The starting design was a 119-residue nanobody against the small subunit of bacterial acetolactate synthase 2, and it had no reliably modelled position on that target. All structures and outcomes here came from prediction, and none was measured.

Target: MNNYKLIIMTDDRQVVLERILQVTRYRGFLINGINAQVNTGNQIATIELYVSSERPIELLIDQINKLIDIKGVKVDNKAENNSAQQHSA

Starting binder: EVQLVESGGGLVQAGGSLRLFCAASGFTVSTAYMAWLRQAPGKRREWVALITRSGIEVYAKSVKDRFTISRDNAKNTVSLQMNSLKPEDTAIYFCAKLGDNLSLGNASWGQGTQVTVSS

Here is the predicted structure of the unmutated complex.
């Protein structure tokens, strides 16, 4: 079981957040936390998504990148838990 | 008091390069998510690049592999190296400090610096 933090740049619409969570659960990633705020007038947001899984994180990244409103996504490998060498994911 | 001052904009031919700088005061750039956004005339502001507190860089798909965000903690600056510039990169570029909840609604913004790319 590996822990990951994803940084997601997106258009800030409520449906985008729902789709990110749905894809994450559907692909078998456990959601440990999320930090996001929806700006109703501006539609630009940054999302921190905390997940764990035995599956490769690239599966989730690839699926999130396919969502039309996603502008960019990256794994934050410099998170505080350096003992998790998520490099094998 | 948080202040952000952008510089380095100008006129450049397509294919050229520019480096933008954002001088920050009132906070330490390493304690915040810092971003570059841009706004072309008549369009909404859009993401360009983001650097996290831990130094992870995220890029908009349209600028990936051409632009590089970086941070100089000693000088308390954030910069944007822009290579292979295209006319569609013409915009006012803004440096932003995101709020504690990563919201742009609570972000601190600079005044922006104009980048014009001629064909």
């Amino acid at each position: 079981m590996n822990n990951y933090k994803l940084i997601i740049m997106t258009d800030d619409r409520q449906v985008v957040l729902e789709r990110i969570l749905q894809v994450t659960r559907y692909r078998g990633f456990l959601i440990n936390g999320i930090n996001a705020q929806v700006n109703t007038g501006n539609q630009i947001a940054t999302i921190e998504l905390y997940v764990s899984s035995e599956r490769p994180i690239e599966l989730l990244i690839d699926q999130i990148n396919k969502l039309i409103d996603i502008k960019g996504v990256k794994v934050d490998n410099k998170a505080e838990n350096n003992s998790a060498q998520q490099h094998s994911a | 008091e948080v202040q952000l001052v952008e510089s380095g904009g100008g006129l450049v031919q397509a294919g050229g390069s520019l480096r933008l700088f954002c001088a920050a005061s009132g906070f330490t750039v390493s304690t915040a998510y810092m971003a570059w956004l841009r706004q072309a005339p008549g369009k909404r502001r859009e993401w360009v690049a983001l650097i996290t507190r831990s130094g992870i860089e995220v890029y908009a798909k349209s600028v990936k592999d051409r632009f590089t965000i970086s941070r100089d903690n000693a000088k308390n600056t954030v910069s944007l190296q822009m290579n292979s510039l295209k006319p569609e990169d013409t915009a006012i570029y803004f440096c932003a400090k995101l709020g504690d909840n990563l919201s742009l609604g609570n972000a601190s913004w600079g005044q922006g610096t104009q980048v014009t790319v001629s064909s």

Residues are numbered sequentially along each chain, without an antibody numbering scheme. Every edit was made in the binder, on the best design so far, called the reference.

## Design 1: Y33K

Tyr33 in CDR1, which had no assignable contacts, became lysine. Logged Y33K. Predicted affinity for the target: worsened. The binder still had no settled pose, so no contact explained the cost of trading an aromatic ring for a positive charge.

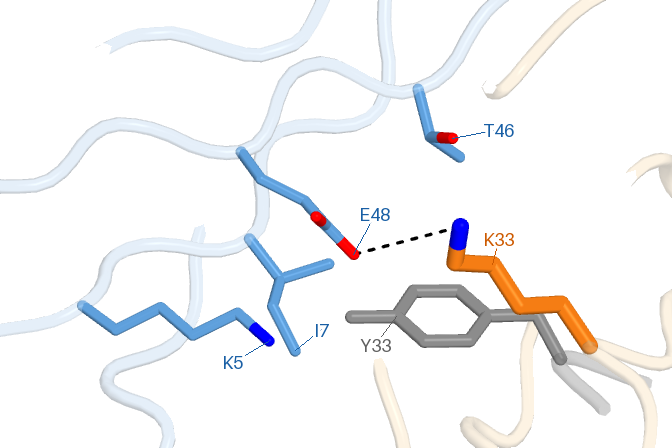
Y33K with target Lys5, Ile7, Thr46 and Glu48, showing the old side chain in gray, the new one in orange and the target's residues in blue. Here and below, any dashes link polar atoms that lie close in one sampled model; only those that persist from model to model count as bonds in the text.

## Design 2: N101R and G105R

Asn101 and Gly105 in CDR3, neither with known partners, both became arginine. For this variant, the predicted affinity declined. Its placement remained uncertain. The added bulk or positive charge may have suited the loop poorly, but neither edit could be singled out.

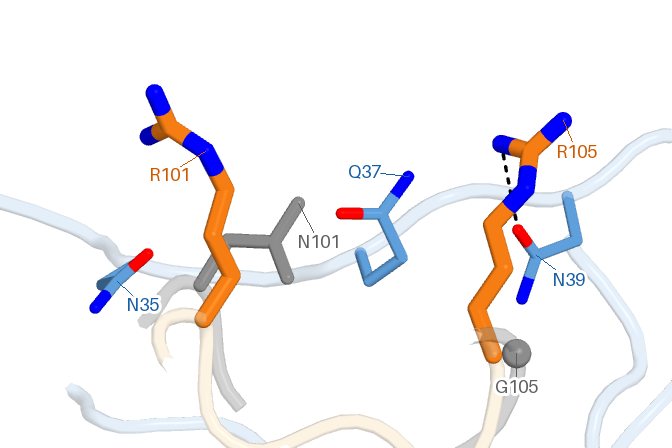
N101R and G105R with target Asn35, Gln37 and Asn39.

## Design 3: R53K

Arg53 in CDR2, also without defined contacts, became lysine. Entry note: the R53K variant was predicted to bind less tightly than the reference. The edit kept the charge and removed the guanidinium group, but with no dependable pose the cause stayed open.

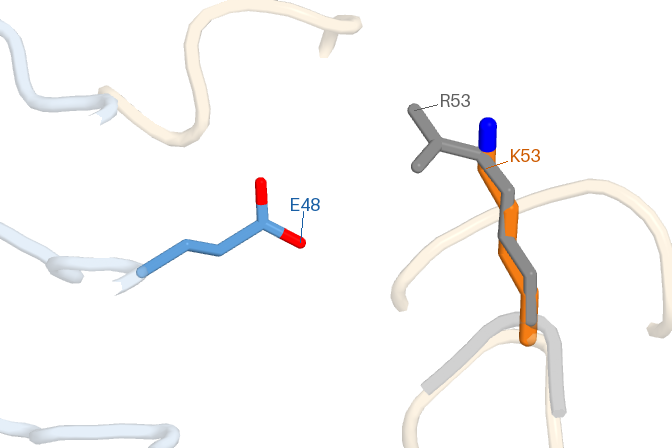
R53K with target Glu48.

## Design 4: L104I and N106S

In CDR3, Leu104 became isoleucine and Asn106 became serine. Neither had established contacts. With both edits, the target was expected to be held about equally tightly. No clear pose emerged, and the edits might have been individually neutral or have offset each other. The starting design remained the reference.

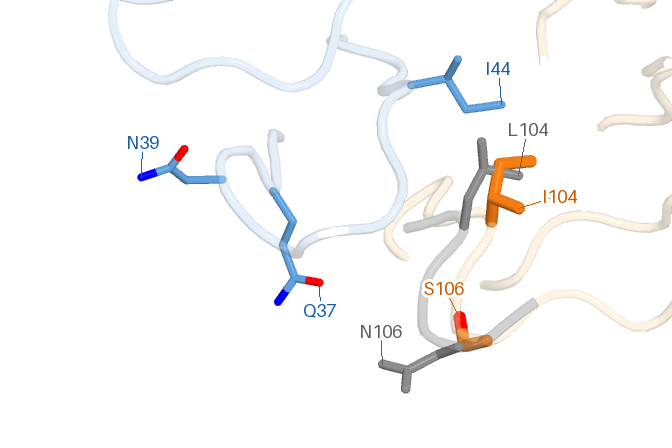
L104I and N106S with target Gln37, Asn39 and Ile44.

## Design 5: I56T

Ile56 in CDR2 had no identifiable partner. Change: I56T. Predicted verdict: stabilizing for binding.

The binder now took a defined position. Its Thr56 lay against target Lys74 and Asp76 and hydrogen-bonded to Asp76 and the backbone of Asn77. Threonine keeps isoleucine's branched shape while offering a hydroxyl, which probably suited this polar end of a target strand. This design became the reference.

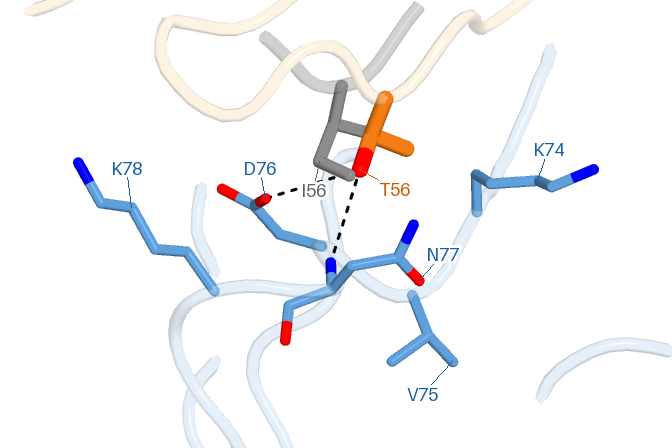
I56T with target residues Lys74 through Lys78.

## Design 6: T56I and L104I

Thr56, bonded to target Asp76 and Asn77, returned to isoleucine, and binder Leu104, resting on target Ile44, also became isoleucine. This variant's binding was computed to be weaker than that of the reference. The defined pose disappeared. Loss of the hydroxyl was a plausible cause, although the pair alone could not establish that. Neither edit was kept.

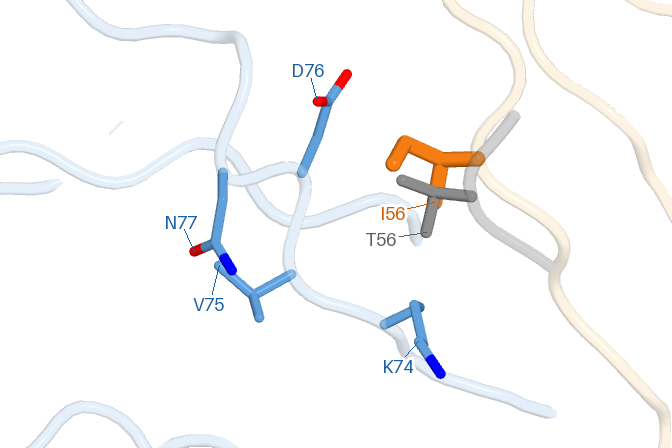
T56I with target Lys74, Val75, Asp76 and Asn77.

## Design 7: N101S and L104I

Binder Asn101 only grazed target Asn35 and Gln37, while binder Leu104 rested on target Ile44. Logged N101S with L104I. Predicted affinity for the target: improved.

Ser101 met target Gln37 and hydrogen-bonded to it, and Ile104 kept the contact with target Ile44. New backbone-to-backbone hydrogen bonds joined binder Ile104 to target Ile44 and binder Leu102 to target Thr46. A smaller polar residue and a strand-favoring one may together have helped CDR3 align with the target strand. Both edits entered the reference.

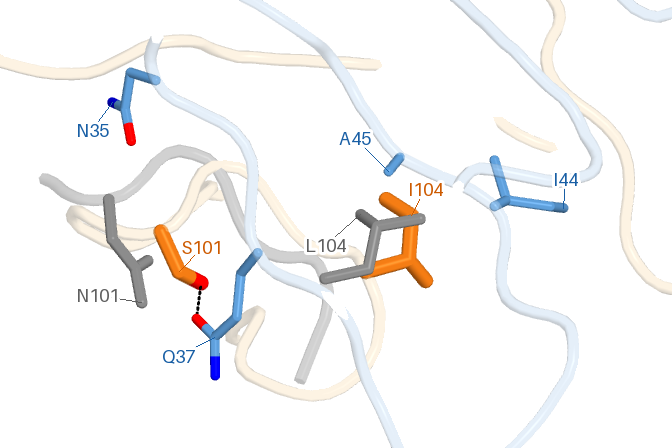
N101S and L104I with target Asn35, Gln37, Ile44 and Ala45.

## Design 8: T56I and G105E

Thr56, hydrogen-bonded to target Asp76 and Asn77, became isoleucine. Binder Gly105, which brushed target Gln43, became glutamate. For this variant, the modelled affinity declined sharply. No reliable pose remained. Either the missing hydroxyl or the new acidic side chain could have contributed, and the reference stood.

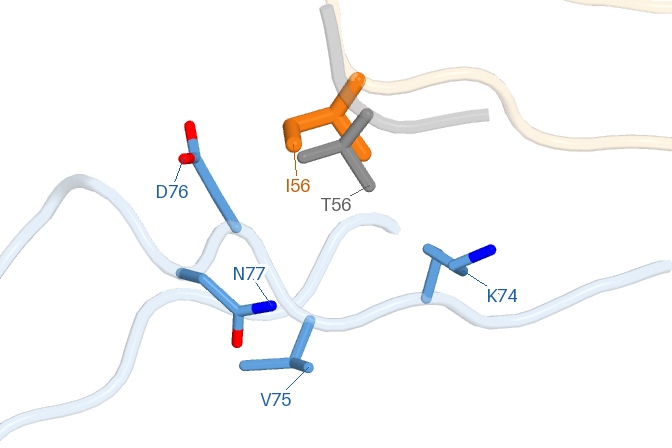
T56I with target residues Lys74 through Asn77.

## Design 9: T56I

Only Thr56 was edited, to isoleucine, at its site against target Lys74, Asp76 and Asn77. Entry note: the T56I variant was predicted to bind far less tightly than the reference. The pose was lost again, so this edit sufficed without G105E. Isoleucine's side chain cannot hydrogen-bond, which suggested that threonine's polar contacts anchored CDR2.

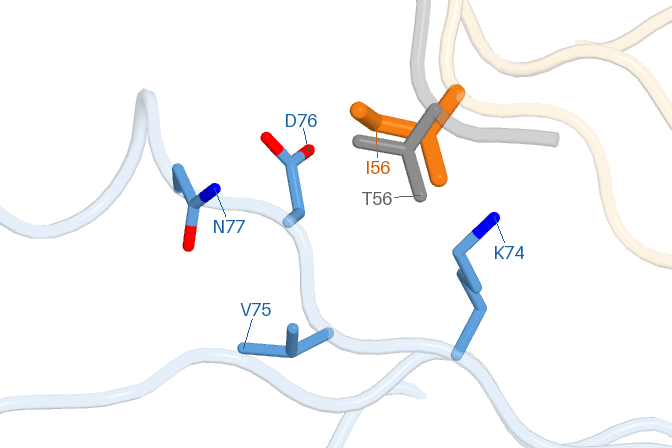
T56I with target Lys74, Val75, Asp76 and Asn77.

## Design 10: S54A and L98F

Ser54 in CDR2, which hydrogen-bonded to target Asp76 and touched Lys78, became alanine. Leu98 in CDR3, just reaching target Thr46, became phenylalanine. With these edits, the target was expected to be held more weakly.

Ala54 only skimmed target Asp76, Lys78 and Ala79. Phe98 reached target Ile44, but binder Tyr33 and Trp47 lost their packing against target Thr46 and Ala45, respectively, and binder Leu102 lost its backbone pairing with Thr46. The missing hydroxyl, displacement by the larger ring, or both may have been responsible. The pair was dropped.

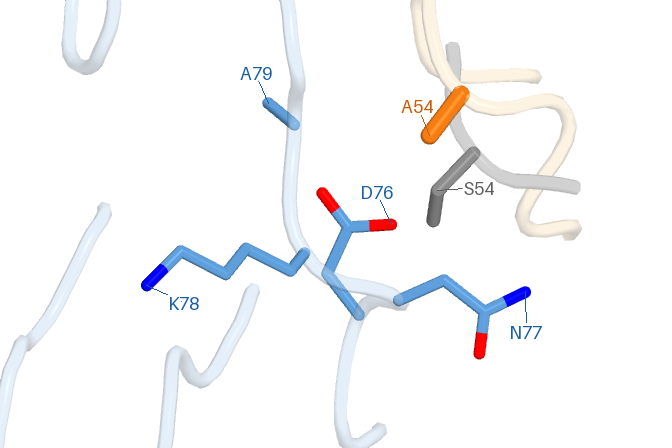
S54A with target Asp76, Asn77, Lys78 and Ala79.

## Design 11: T56Q

Binder Thr56 sat against target Lys74 and bonded to Asp76 and Asn77. Change: T56Q. Predicted verdict: strongly destabilizing for binding. The binder could no longer be placed with confidence. Glutamine can hydrogen-bond, so polarity alone seemed insufficient. Its amide probably sat too far out to stand in for the hydroxyl.

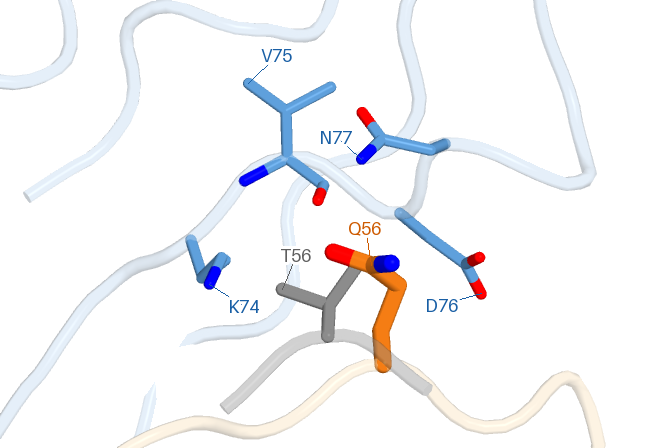
T56Q with target Lys74, Val75, Asp76 and Asn77.

## Design 12: T56R

The same Thr56, partner of target Asp76 and Asn77, became arginine. This variant's binding was computed to be far weaker than that of the reference, with no settled pose. Although arginine could in principle pair with aspartate, the site appeared to need a compact hydrogen-bonding group more than an opposite charge. Threonine stayed.

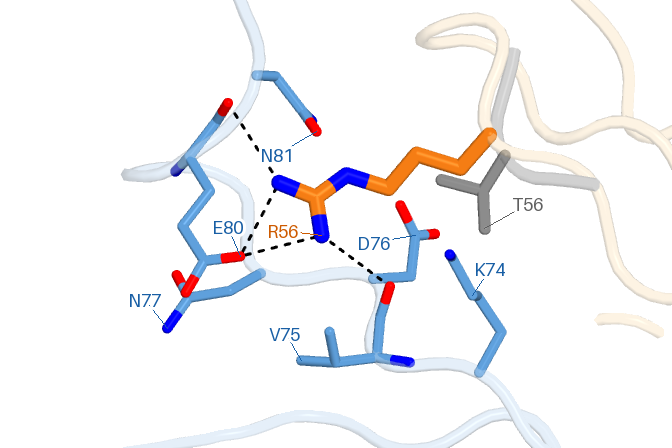
T56R with target Lys74 through Asn77, Glu80 and Asn81.

## Design 13: Y33S

Binder Tyr33 hydrogen-bonded to target Lys5 and Glu48 and lay over Ile7 and Thr46. Logged Y33S. Predicted affinity for the target: greatly improved.

Ser33 made no consistent target contact, and the interface rearranged. Binder Leu102 gained target Ile7 as binder Thr52 left it, and framework Arg44 and Arg45 met target Gln43 and Asn42, respectively. The backbone pairings gained in design 7 were lost.

Removing the ring may have let the binder seat better overall, outweighing the bonds given up. Lysine, long and charged, might not have offered that relief, though it was tried in a different background. Y33S joined the reference.

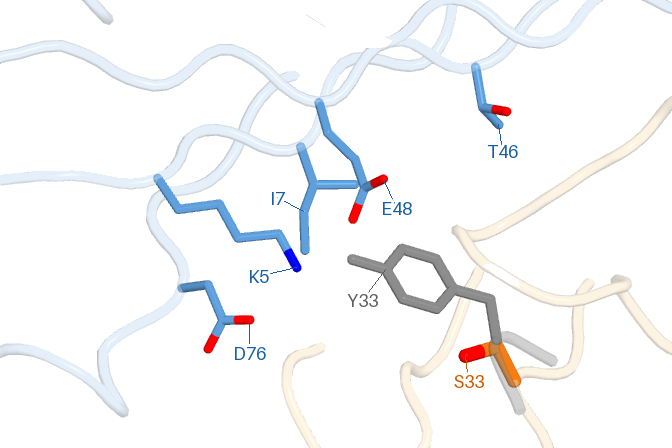
Y33S with target Lys5, Ile7, Thr46, Glu48 and Asp76.

## Design 14: L102D

Leu102 in CDR3 covered target Ile7, Thr46 and Glu48, with a backbone hydrogen bond to Thr46. For the L102D variant, the predicted affinity declined.

Asp102 kept that bond and formed a salt bridge with target Lys5, but lay close to the target's acidic Glu48 and Asp76. Elsewhere, binder Leu50 and Thr52 gained contacts while Trp47, Val58 and Ser103 lost some. Repulsion and lost hydrophobic packing probably outweighed the salt bridge. Leucine stayed.

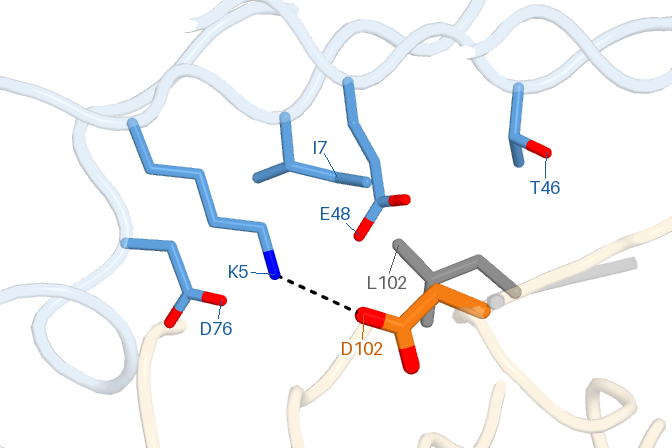
L102D with target Lys5, Ile7, Thr46, Glu48 and Asp76.

## Design 15: S101A and G105Y

Ser101, now only lightly touching target Asn35, Gln37 and Glu48, became alanine. Binder Gly105, at the fringe of target Val38 and Asn39, became tyrosine. Entry note: this variant was predicted to bind less tightly than the reference.

Ala101 kept the same faint contacts, and Tyr105 leaned on target Val38. Binder Leu50 gained target Ile7, but binder Leu102 lost its packing against target Thr46. The ring may have shifted CDR3, though the lost hydroxyl could also have mattered. Neither edit was kept.

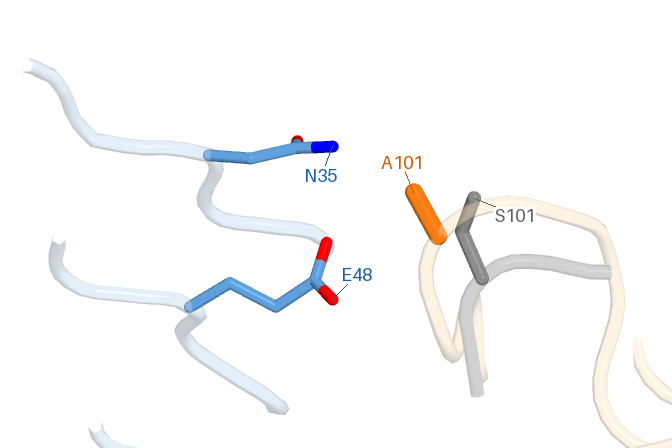
S101A with target Asn35 and Glu48.

## Design 16: I104L

Binder Ile104 nestled among target Val38, Asn39, Ile44 and Ala45, its backbone bonded to Asn39. With I104L, the target was expected to be held more weakly.

Leu104 kept the bond but packed only against target Ile44. Binder Ser101 gained target Gln37, while binder Ser103 lost its bond there and framework Trp47 lost contacts with target Thr10 and Ala45. Since the two side chains are isomers, this isolated edit pointed to shape: isoleucine's branching apparently fitted better. Ile104 stayed.

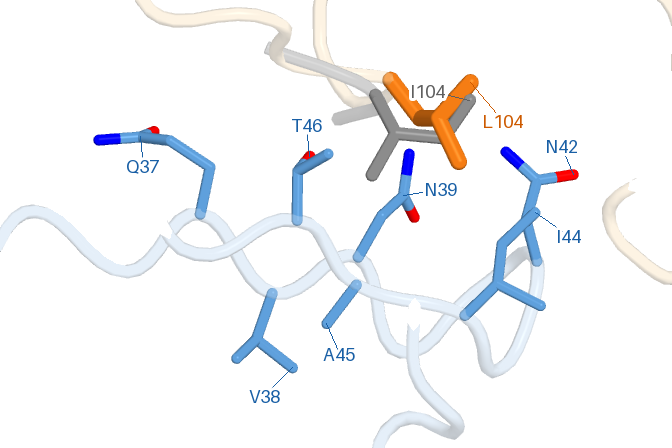
I104L with target Gln37, Val38, Asn39, Ile44 and Ala45.

## Design 17: S54D and L102M

Binder Ser54 touched target Lys78, and binder Leu102 covered target Ile7, Thr46 and Glu48. Change: S54D with L102M. Predicted verdict: destabilizing for binding.

Asp54 still touched target Lys78 but brought negative charge near target Asp76. Met102 kept its backbone bond and its packing against target Ile7 and Glu48, but no longer packed against Thr46. Binder Thr52 regained target Ile7. Repulsion or a poorer fit could each have explained the result, and both edits were dropped.

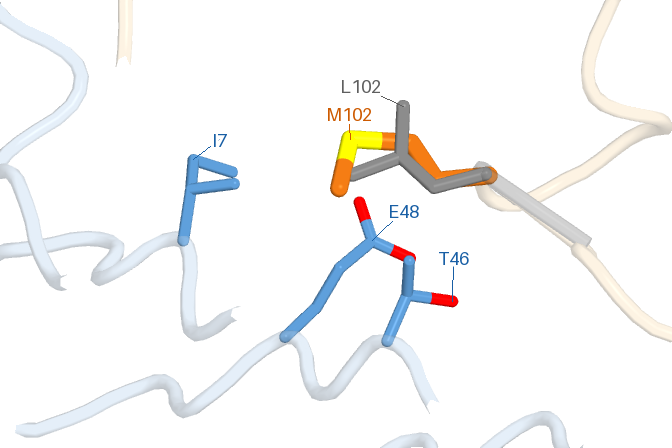
L102M with target Ile7, Thr46 and Glu48.

## Design 18: S54R and S103G

Ser54, against target Lys78, became arginine. Binder Ser103, which touched and hydrogen-bonded to target Gln37, became glycine. This variant's binding was computed to be stronger than that of the reference.

Arg54 had no persistent partner, Gly103 made only slight contact with target Gln37, and binder Leu50 gained target Ile7. These contacts did little to explain the gain. Longer-range attraction to target Asp76 or a more pliable CDR3 was possible, but neither edit was isolated. Both were carried forward.

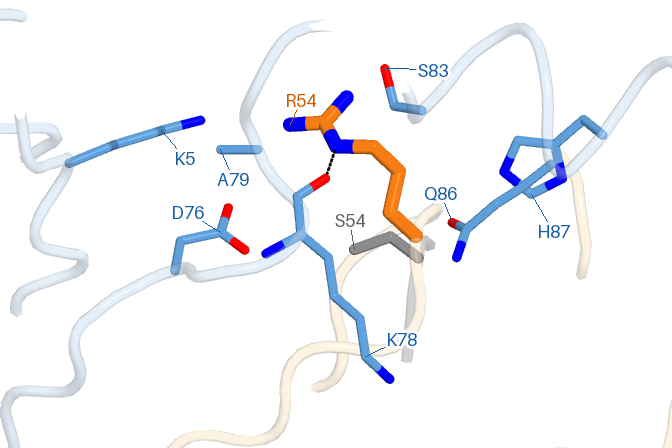
S54R with target Lys5, Asp76, Lys78, Ala79, Ser83, Gln86 and His87.

## The resulting binder

Design 18 was the best overall, with a confidently modelled interface and far stronger predicted binding than the start. It carried Y33S, S54R, I56T, N101S, S103G and L104I.

Final binder: EVQLVESGGGLVQAGGSLRLFCAASGFTVSTASMAWLRQAPGKRREWVALITRRGTEVYAKSVKDRFTISRDNAKNTVSLQMNSLKPEDTAIYFCAKLGDSLGIGNASWGQGTQVTVSS

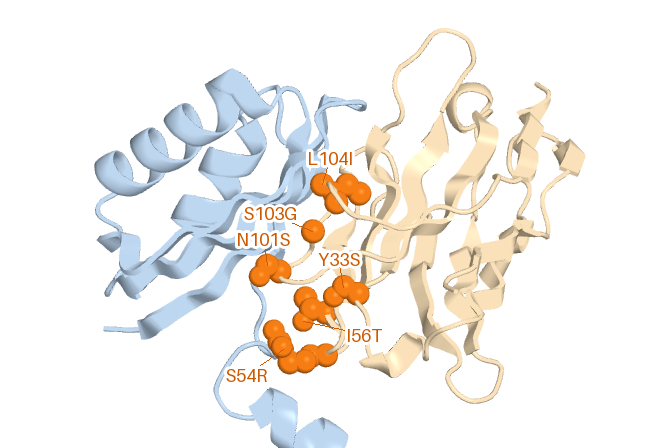
The whole final complex, with the target in pale blue, the binder in pale orange and the side chains that differ from the start as orange spheres.

## What the target wants

The predictions most clearly favored threonine at binder position 56, hydrogen-bonded to target Asp76, and a small residue, serine, at position 33. In CDR3 they favored branched hydrophobic side chains: Leu102 over target Ile7, Thr46 and Glu48, and Ile104 among target Val38, Asn39, Ile44 and Ala45. Binder Ser101, finally bonded to target Asn35, was supported only as part of a pair, as were binder Arg54 and Gly103.

Unedited residues carried much of the remaining modelled interface. The binder's hydrophobic Trp47, Leu50 and Val58 gathered around target Met9. Framework Arg44 hydrogen-bonded to target Gln43, framework Lys61 to the target backbone at Asn65, Ile70 and Lys71, and the backbone of binder Gly105 to that of target Val38.

The predictions disfavored nonpolar or long side chains at binder position 56, tyrosine or lysine at 33, leucine at 104, and aspartate at 102 near the target's acidic residues. With less certainty, because those edits came in pairs, they also argued against aspartate at 54 and bulky replacements for Gly105.